Researcher: The target is small ribosomal subunit protein bS20 from the PVC group: MPHHQAQKKSLRQDAKRYERNRSAKSRVRTLEKKLRATLAKGDVEGARAQFKDVQKALDHAKSRKLLKAETVSRKKGQLAKHVNALAASSAQ

The starting antibody Fv, with heavy (HC) and light (LC) chains each numbered sequentially, is: VH: EVKLVESGGGLVQPGGSLSLSCAASGFTFSDYAMTWVRQPPGKALEWLALILSKDFGYTTEYSASVKGRFTISRDNSQSILYLQMNALRAEDSATYYCTRNIAKRPPRSYWGQGTTLTVSS VL: DIQMTQSPASLSVSVGETVTITCRATKNIYTRLAWYQQKQGRSPQLLVYAASKLADGVPSRFSGSGSGTQFSLRINSLQSEDFGNYYCQHSWDLPFTFGGGTKLEIK

This is the structural model for those sequences.
């Protein structure tokens, strides 16, 4: 009976982990899509704020090992470059 | 009146170094991103390097053709943009322009008159 | 990097004709495209920004159009002062590359 209870606990833990991981990945995608829409509109201040949200979500996904450190660094760099491009093309 | 004036061009041997300056006036310099663009004789414009405004921490970006050899910088107290050029090659021979990002009210671009670099042995 | 392909490389036309110059981007740049005119011995001058908006003081015979990856500059009723070089430049993602240029010659 201990063997059977251990298997049940392991299955519940696996299901819980899967759902948290799926939610974290979905949040990254959602926030990136929102940021790209704001970049397309040319909203500098909105893009700066949303980039911070994307950075937090990427760091969270990295800490949960859902994304490799190299992937997170590359995505941050690419998005930062886009925000900087928007800032560079806007008159103040 | 917005004004940009480049200086420091000249004749340099391959492998040499040269620093260009761009004096800016008529606007709050630190509020604007600044860019270097070059044009070899009879050829197209080439974007080289950018330095962002104060609000973006004066972050820099470079074209692949000059990354590692050229350094863009700014002195915001004197309103001067710089381009330090090292390891110069014949293909770096060009007129170098400094430019500010496009204004929107009124919609205009601002360019200096250019300064010419010739790299020749 | 986003590459800008500009065509034609040159053309020779008469005063009063209509010309169209095209610029193609390797990636979607939305409407973040500018057109510059450069007369011999001078610095570039902005003609069009945001793909279709005229810069200050630019005659209405100039018009820009396009979005995404395909863009055009149209000059109606060409004047003798319109000869020179024309460049497109995108401002979507760094580096902000230029097109290869179009030399416009007046017959």

Modeller: Every structure here, and every gain, loss or lack of change in binding, is a computational estimate rather than a measurement.

Researcher: LC R32, in CDR-L1, hydrogen-bonds to target S89. Is the R32→I mutant predicted to bind less well than the starting design?

Modeller: No, about as well, so the starting design remains our template. Isoleucine only grazes target A40, G42, S89 and A91. New contacts elsewhere with target S90 and A91 may offset the lost hydrogen bonding.

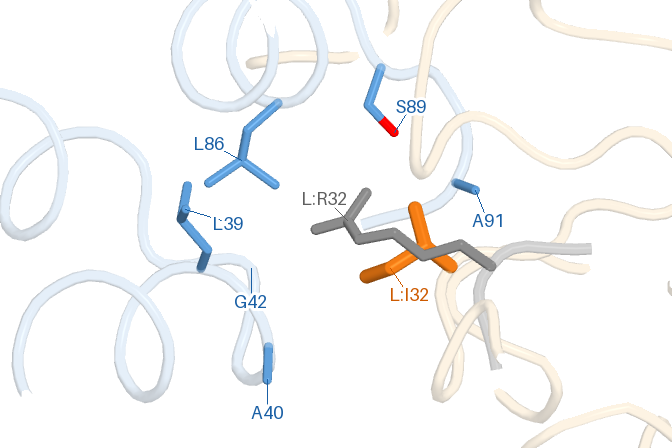
LC R32→I near target A40, L86 and S89, with the old side chain gray, the new one orange and target residues blue. Throughout, dashed lines are the polar contacts of just the one model drawn; a bond that most other predictions lack is treated as absent in the text.

Researcher: HC L50, in CDR-H2, rests against target A88. Is L50→M something I'd regret ordering?

Modeller: Probably; predicted binding gets worse. The mutant has no reliable bound arrangement, so contacts can't explain why. Branched leucine may fit this alanine better than flexible methionine does.

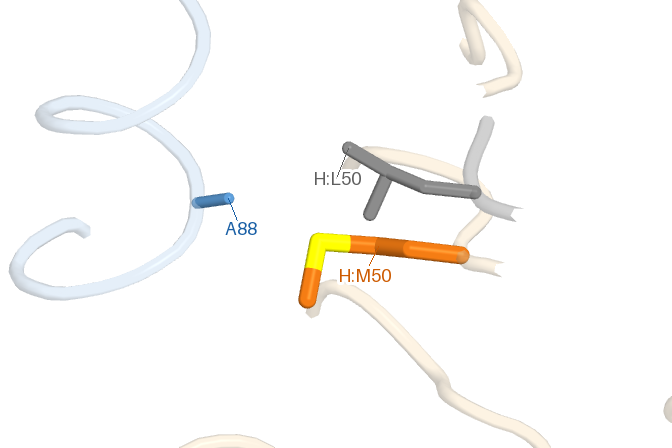
HC L50→M beside target A88.

Researcher: LC L94, in CDR-L3, lies against target K81, N84 and A85. Tell me whether L94→M affects binding.

Modeller: It doesn't appear to in the predictions, and we keep leucine. Methionine loses target K81 but still covers N84 and A85, which suggests that another nonpolar side chain of similar size can serve here.

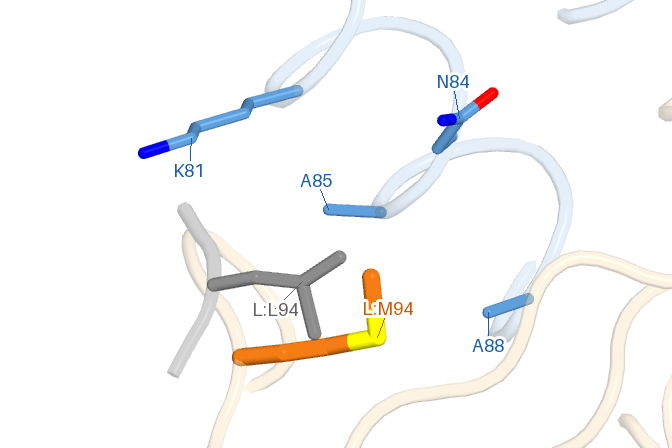
LC L94→M with target K81, N84 and A85.

Researcher: At that same leucine, is LC L94→N predicted to strengthen or weaken binding?

Modeller: To weaken it. Where this mutant sits is uncertain, but given that methionine is tolerated, asparagine is plausibly too short and polar to cover this stretch of target helix.

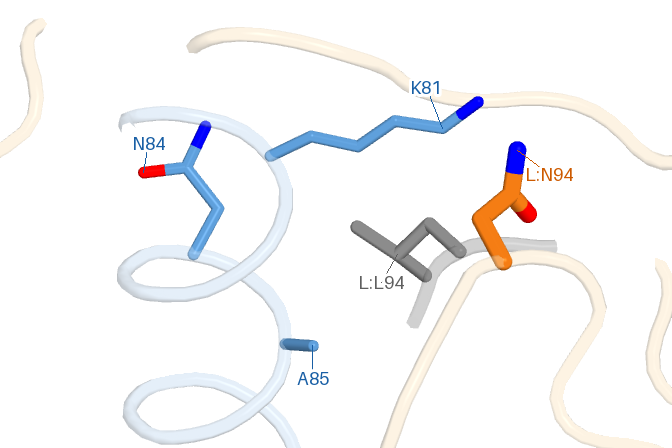
LC L94→N with target K81, N84 and A85.

Researcher: HC L52, in CDR-H2, contacts target N84 and A88. Explain what L52→P does to binding.

Modeller: It impairs predicted binding and leaves no trustworthy pose to inspect. Proline restricts the backbone and lacks an amide hydrogen, so it may distort the loop.

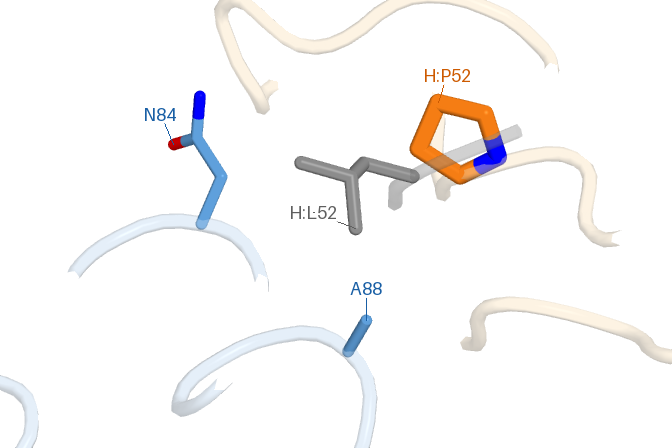
HC L52→P near target N84 and A88.

Researcher: Does replacing that leucine with lysine, HC L52→K, impair binding?

Modeller: No; predicted binding is left intact, and the template stays as it is. Lysine only brushes target N84 and A88, so tight packing here seems dispensable. Its long hydrocarbon stem may partly stand in for leucine.

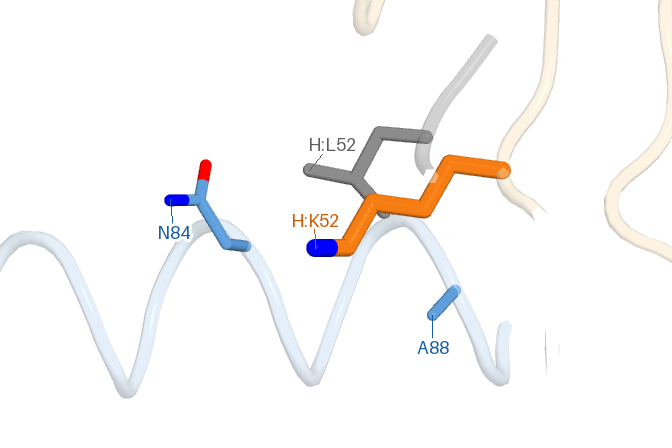
HC L52→K near target N84 and A88.

Researcher: HC I102, in CDR-H3, lightly touches target S89, S90 and A91. Does the I102→K mutant bind less well than the template?

Modeller: No, it is predicted to bind better, and it becomes the template. The pose shifts, lysine makes glancing contact with target A88 and S90, and HC N101 loses its hydrogen bond to the target S90 backbone. These contacts don't explain the gain.

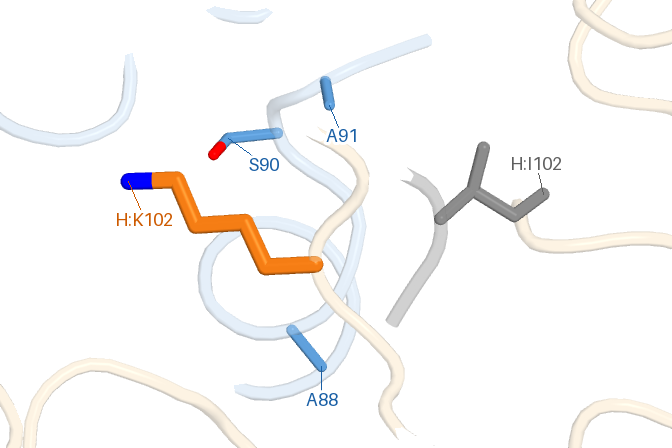
HC I102→K near target A88, S90 and A91, with the old binder laid onto the new pose.

Researcher: HC K102 now just reaches target A88 and S90. Would I regret ordering K102→F?

Modeller: Probably; computed binding gets worse. Phenylalanine skims the same residues, and HC N101 gains a hydrogen bond to the target A88 backbone. Since lysine beats both isoleucine and phenylalanine, a flexible, positive side chain may suit the target's polar tail better than a hydrophobic one.

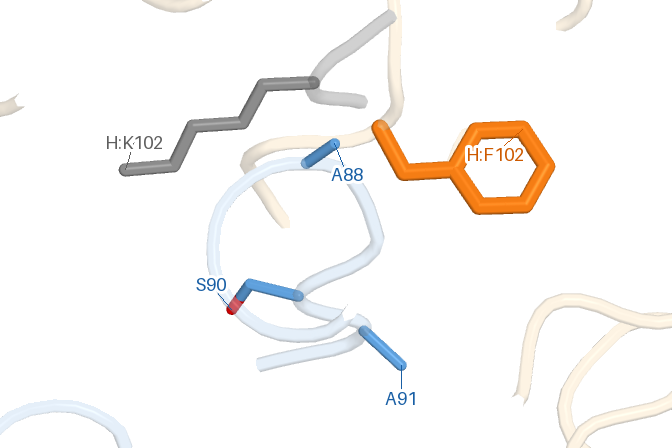
HC K102→F near target A88, S90 and A91.

Researcher: In this template, LC R32 grazes target L39, G42, L86 and Q92, LC L33 has no consistent contact, and LC F96, in CDR-L3, rests on target A85 and A88. Tell me whether combining LC R32→I, L33→F and F96→Y affects binding.

Modeller: It seems to: predicted binding improves, and all three enter the template. LC I32 settles against target L86, LC F33 brushes A91, and LC Y96 contacts A85 while hydrogen-bonding to the backbone of A85 and S89. HC N101 and K102 gain hydrogen bonds to target A87 and S90, respectively. The end of the target helix may be better seated, but no single mutation can take the credit.

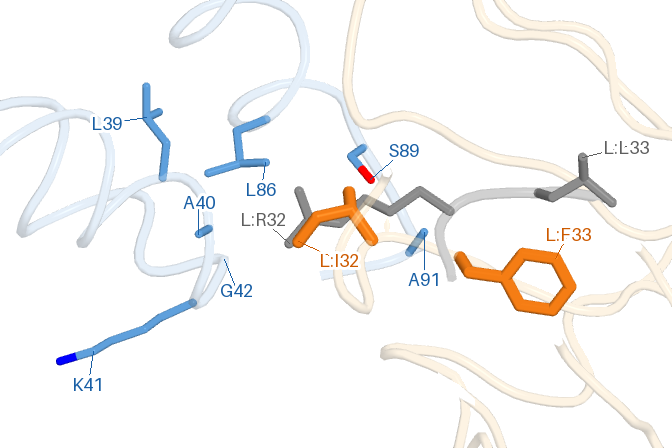
LC R32→I and L33→F near target L39, G42, L86 and A91.

Researcher: HC L52 now touches target N84, A87 and A88. Is L52→E predicted to strengthen or weaken binding?

Modeller: To weaken it greatly, with no dependable pose. Lysine is tolerated here in the starting design, so charge as such may not be the trouble. Glutamate's shorter stem could hold a negative group against the helix, where it would shed water without finding a partner.

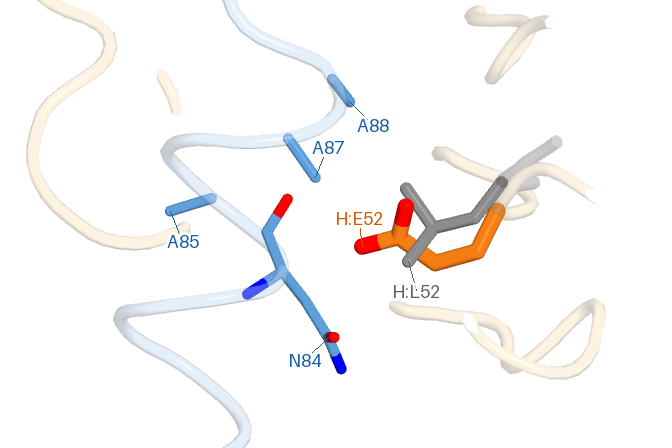
HC L52→E near target N84, A87 and A88, with the mutant laid onto the earlier design's pose.

Researcher: LC Y96 sits on target A85 and hydrogen-bonds to the backbone of A85 and S89. Explain what Y96→M does to binding.

Modeller: It enhances predicted binding and joins the template. Methionine keeps the A85 contact without those hydrogen bonds, so they appear unnecessary. HC D55 gains contact with target R48, LC L46 with target S90, and LC Y49 with target Q92. A slimmer, flexible side chain may let the surrounding interface close up.

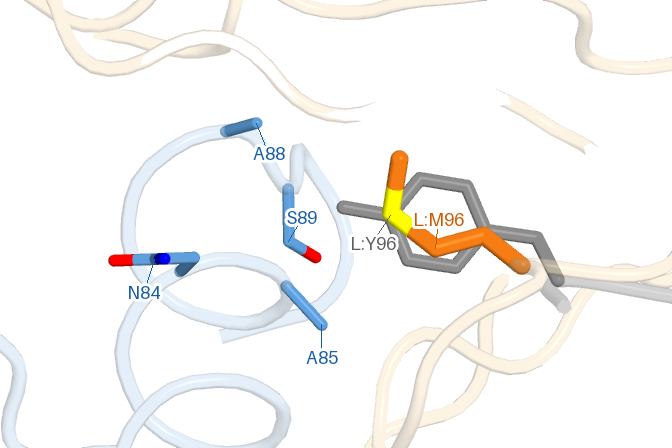
LC Y96→M with target A85, A88 and S89.

Researcher: LC A50, in CDR-L2, shares a backbone-to-backbone hydrogen bond with target A91. Does A50→L impair binding?

Modeller: No; modelled binding holds about level, and we keep alanine. Leucine makes only faint contact with target K41, G42 and A91, while the hydrogen bond and some light-chain packing disappear. The contacts don't show why those losses are tolerated.

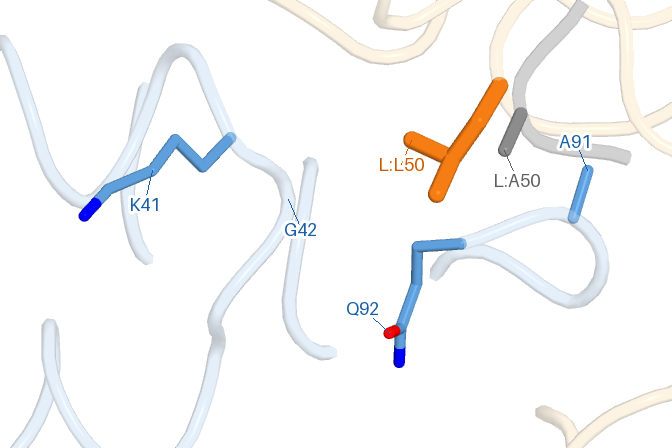
LC A50→L near target K41, G42, A91 and Q92.

Researcher: HC K102 hydrogen-bonds with target S90 and Q92, LC I32 rests on target L86, and LC F33 brushes target A91. Does a mutant with HC K102→Y, LC I32→S and LC F33→L bind less well than the template?

Modeller: Yes, far less well in the predictions. HC Y102 merely skims target S89 and S90, and neither light-chain position keeps a stable contact. Losing both the tail hydrogen bonds and the nonpolar contact with L86 is a likely cause, though the mutations' shares can't be separated.

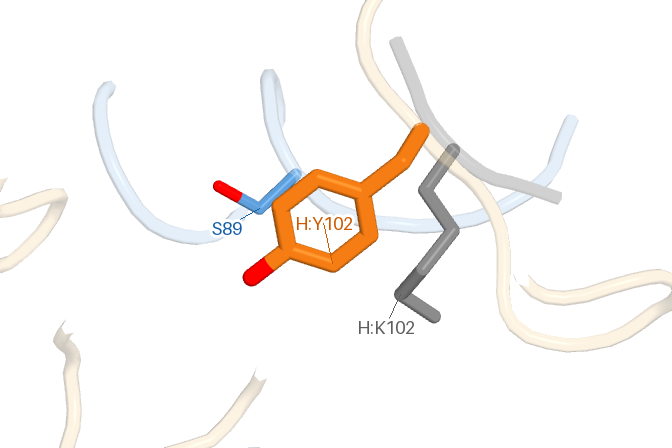
HC K102→Y near target S89, with the old binder laid onto the new pose.

Researcher: HC S109, in CDR-H3, grazes target S90. LC Y30, in CDR-L1, touches target A40, and LC W92, in CDR-L3, covers target L39, A40 and H82. Would I regret ordering HC S109→I with LC Y30→F and W92→Y?

Modeller: Probably; predicted binding gets worse. HC I109 presses against target S90 and LC F30 keeps A40, but LC Y92 retains only L39 and H82. Hydrogen bonds around the target's tail also rearrange. The smaller ring at LC 92 may cover the patch less well, but this mutant doesn't isolate that effect.

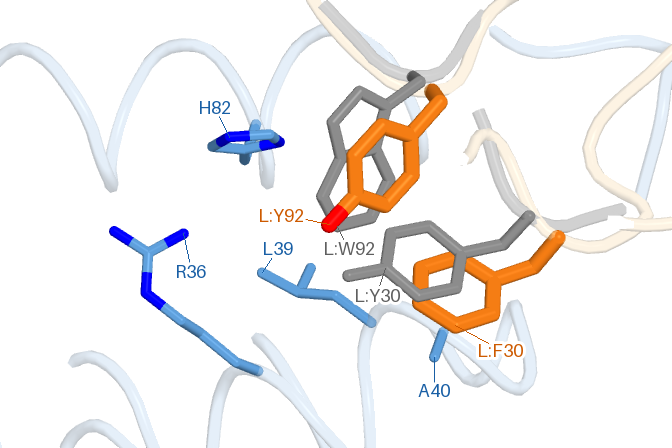
LC W92→Y and Y30→F with target R36, L39, A40 and H82.

Researcher: HC A33, in CDR-H1, meets target A88. Tell me whether A33→E affects binding.

Modeller: It isn't predicted to, so alanine stays. Glutamate reaches both target A87 and A88, while HC L52 loses those same contacts, which looks like an even trade.

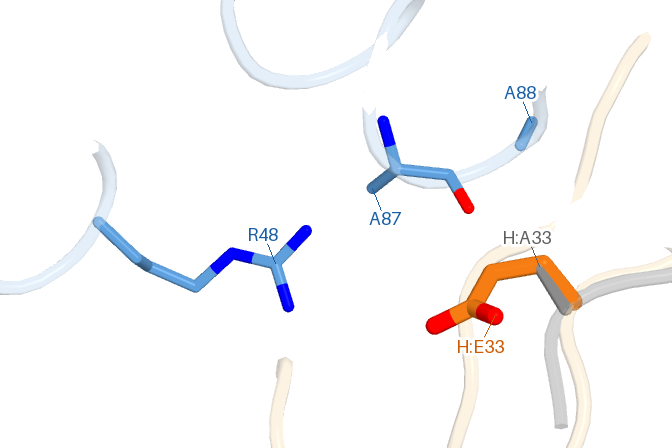
HC A33→E near target R48, A87 and A88.

Researcher: HC N101, in CDR-H3, hydrogen-bonds to the target A87 backbone and touches A88. LC S91, in CDR-L3, hydrogen-bonds to target S89, and LC W92 covers target L39, A40 and H82. Is HC N101→Y with LC S91→H and W92→Y predicted to strengthen or weaken binding?

Modeller: To weaken it sharply. HC Y101 and LC H91 both lie against target S89 without the former hydrogen bonds, and LC Y92 again misses target A40. Rings may crowd a site suited to small polar residues, although the blame can't be assigned to any one mutation.

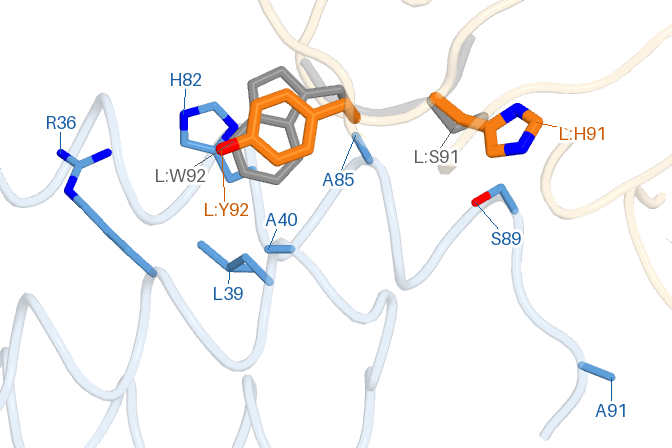
LC W92→Y and S91→H with target L39, A40, H82 and S89.

Researcher: HC D55, in CDR-H2, touches target R48 and hydrogen-bonds to it through its own backbone, but sits near the like-charged target E45. Does D55→N impair binding?

Modeller: No; computed binding is about the same, and the template is unchanged. Asparagine preserves both interactions with R48 and removes the negative charge, which suggests that repulsion from E45 costs little.

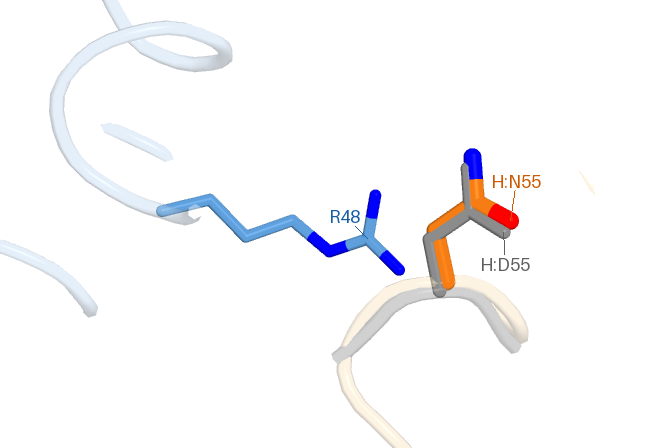
HC D55→N beside target R48.

Researcher: Which design comes out best overall?

Modeller: The one carrying HC I102→K and LC R32→I, L33→F and F96→M, the last reached by way of tyrosine. It has a confidently modelled interface and is predicted to bind far better than the start: VH: EVKLVESGGGLVQPGGSLSLSCAASGFTFSDYAMTWVRQPPGKALEWLALILSKDFGYTTEYSASVKGRFTISRDNSQSILYLQMNALRAEDSATYYCTRNKAKRPPRSYWGQGTTLTVSS VL: DIQMTQSPASLSVSVGETVTITCRATKNIYTIFAWYQQKQGRSPQLLVYAASKLADGVPSRFSGSGSGTQFSLRINSLQSEDFGNYYCQHSWDLPMTFGGGTKLEIK

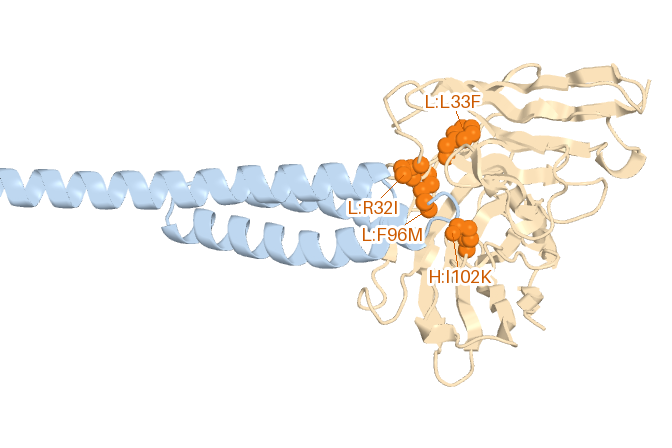
The whole final complex, with the target pale blue, the binder pale orange and side chains that differ from the start as orange spheres.

Researcher: What does this target want from a binder?

Modeller: The predictions favor nonpolar cover for the target helix from K81 to A88: leucines at HC 50 and 52, leucine or methionine at LC 94, and methionine over tyrosine at LC 96. LC I32 meets target L86, though its benefit appears only in combination. Alongside, LC W92 spans target L39, A40 and H82, and HC F56 covers target V44, R48 and A87.

From the helix end through the tail, target A87 to Q92, they favor polar partners: lysine at HC 102 and, on the evidence of a combined mutant, small hydrogen-bonding residues at HC 101 and LC 91.

They disfavor proline or glutamate at HC 52, methionine at HC 50, asparagine at LC 94 and phenylalanine at HC 102. Combinations that shrink LC W92, or put rings in place of the tail's polar partners, are also expected to weaken binding.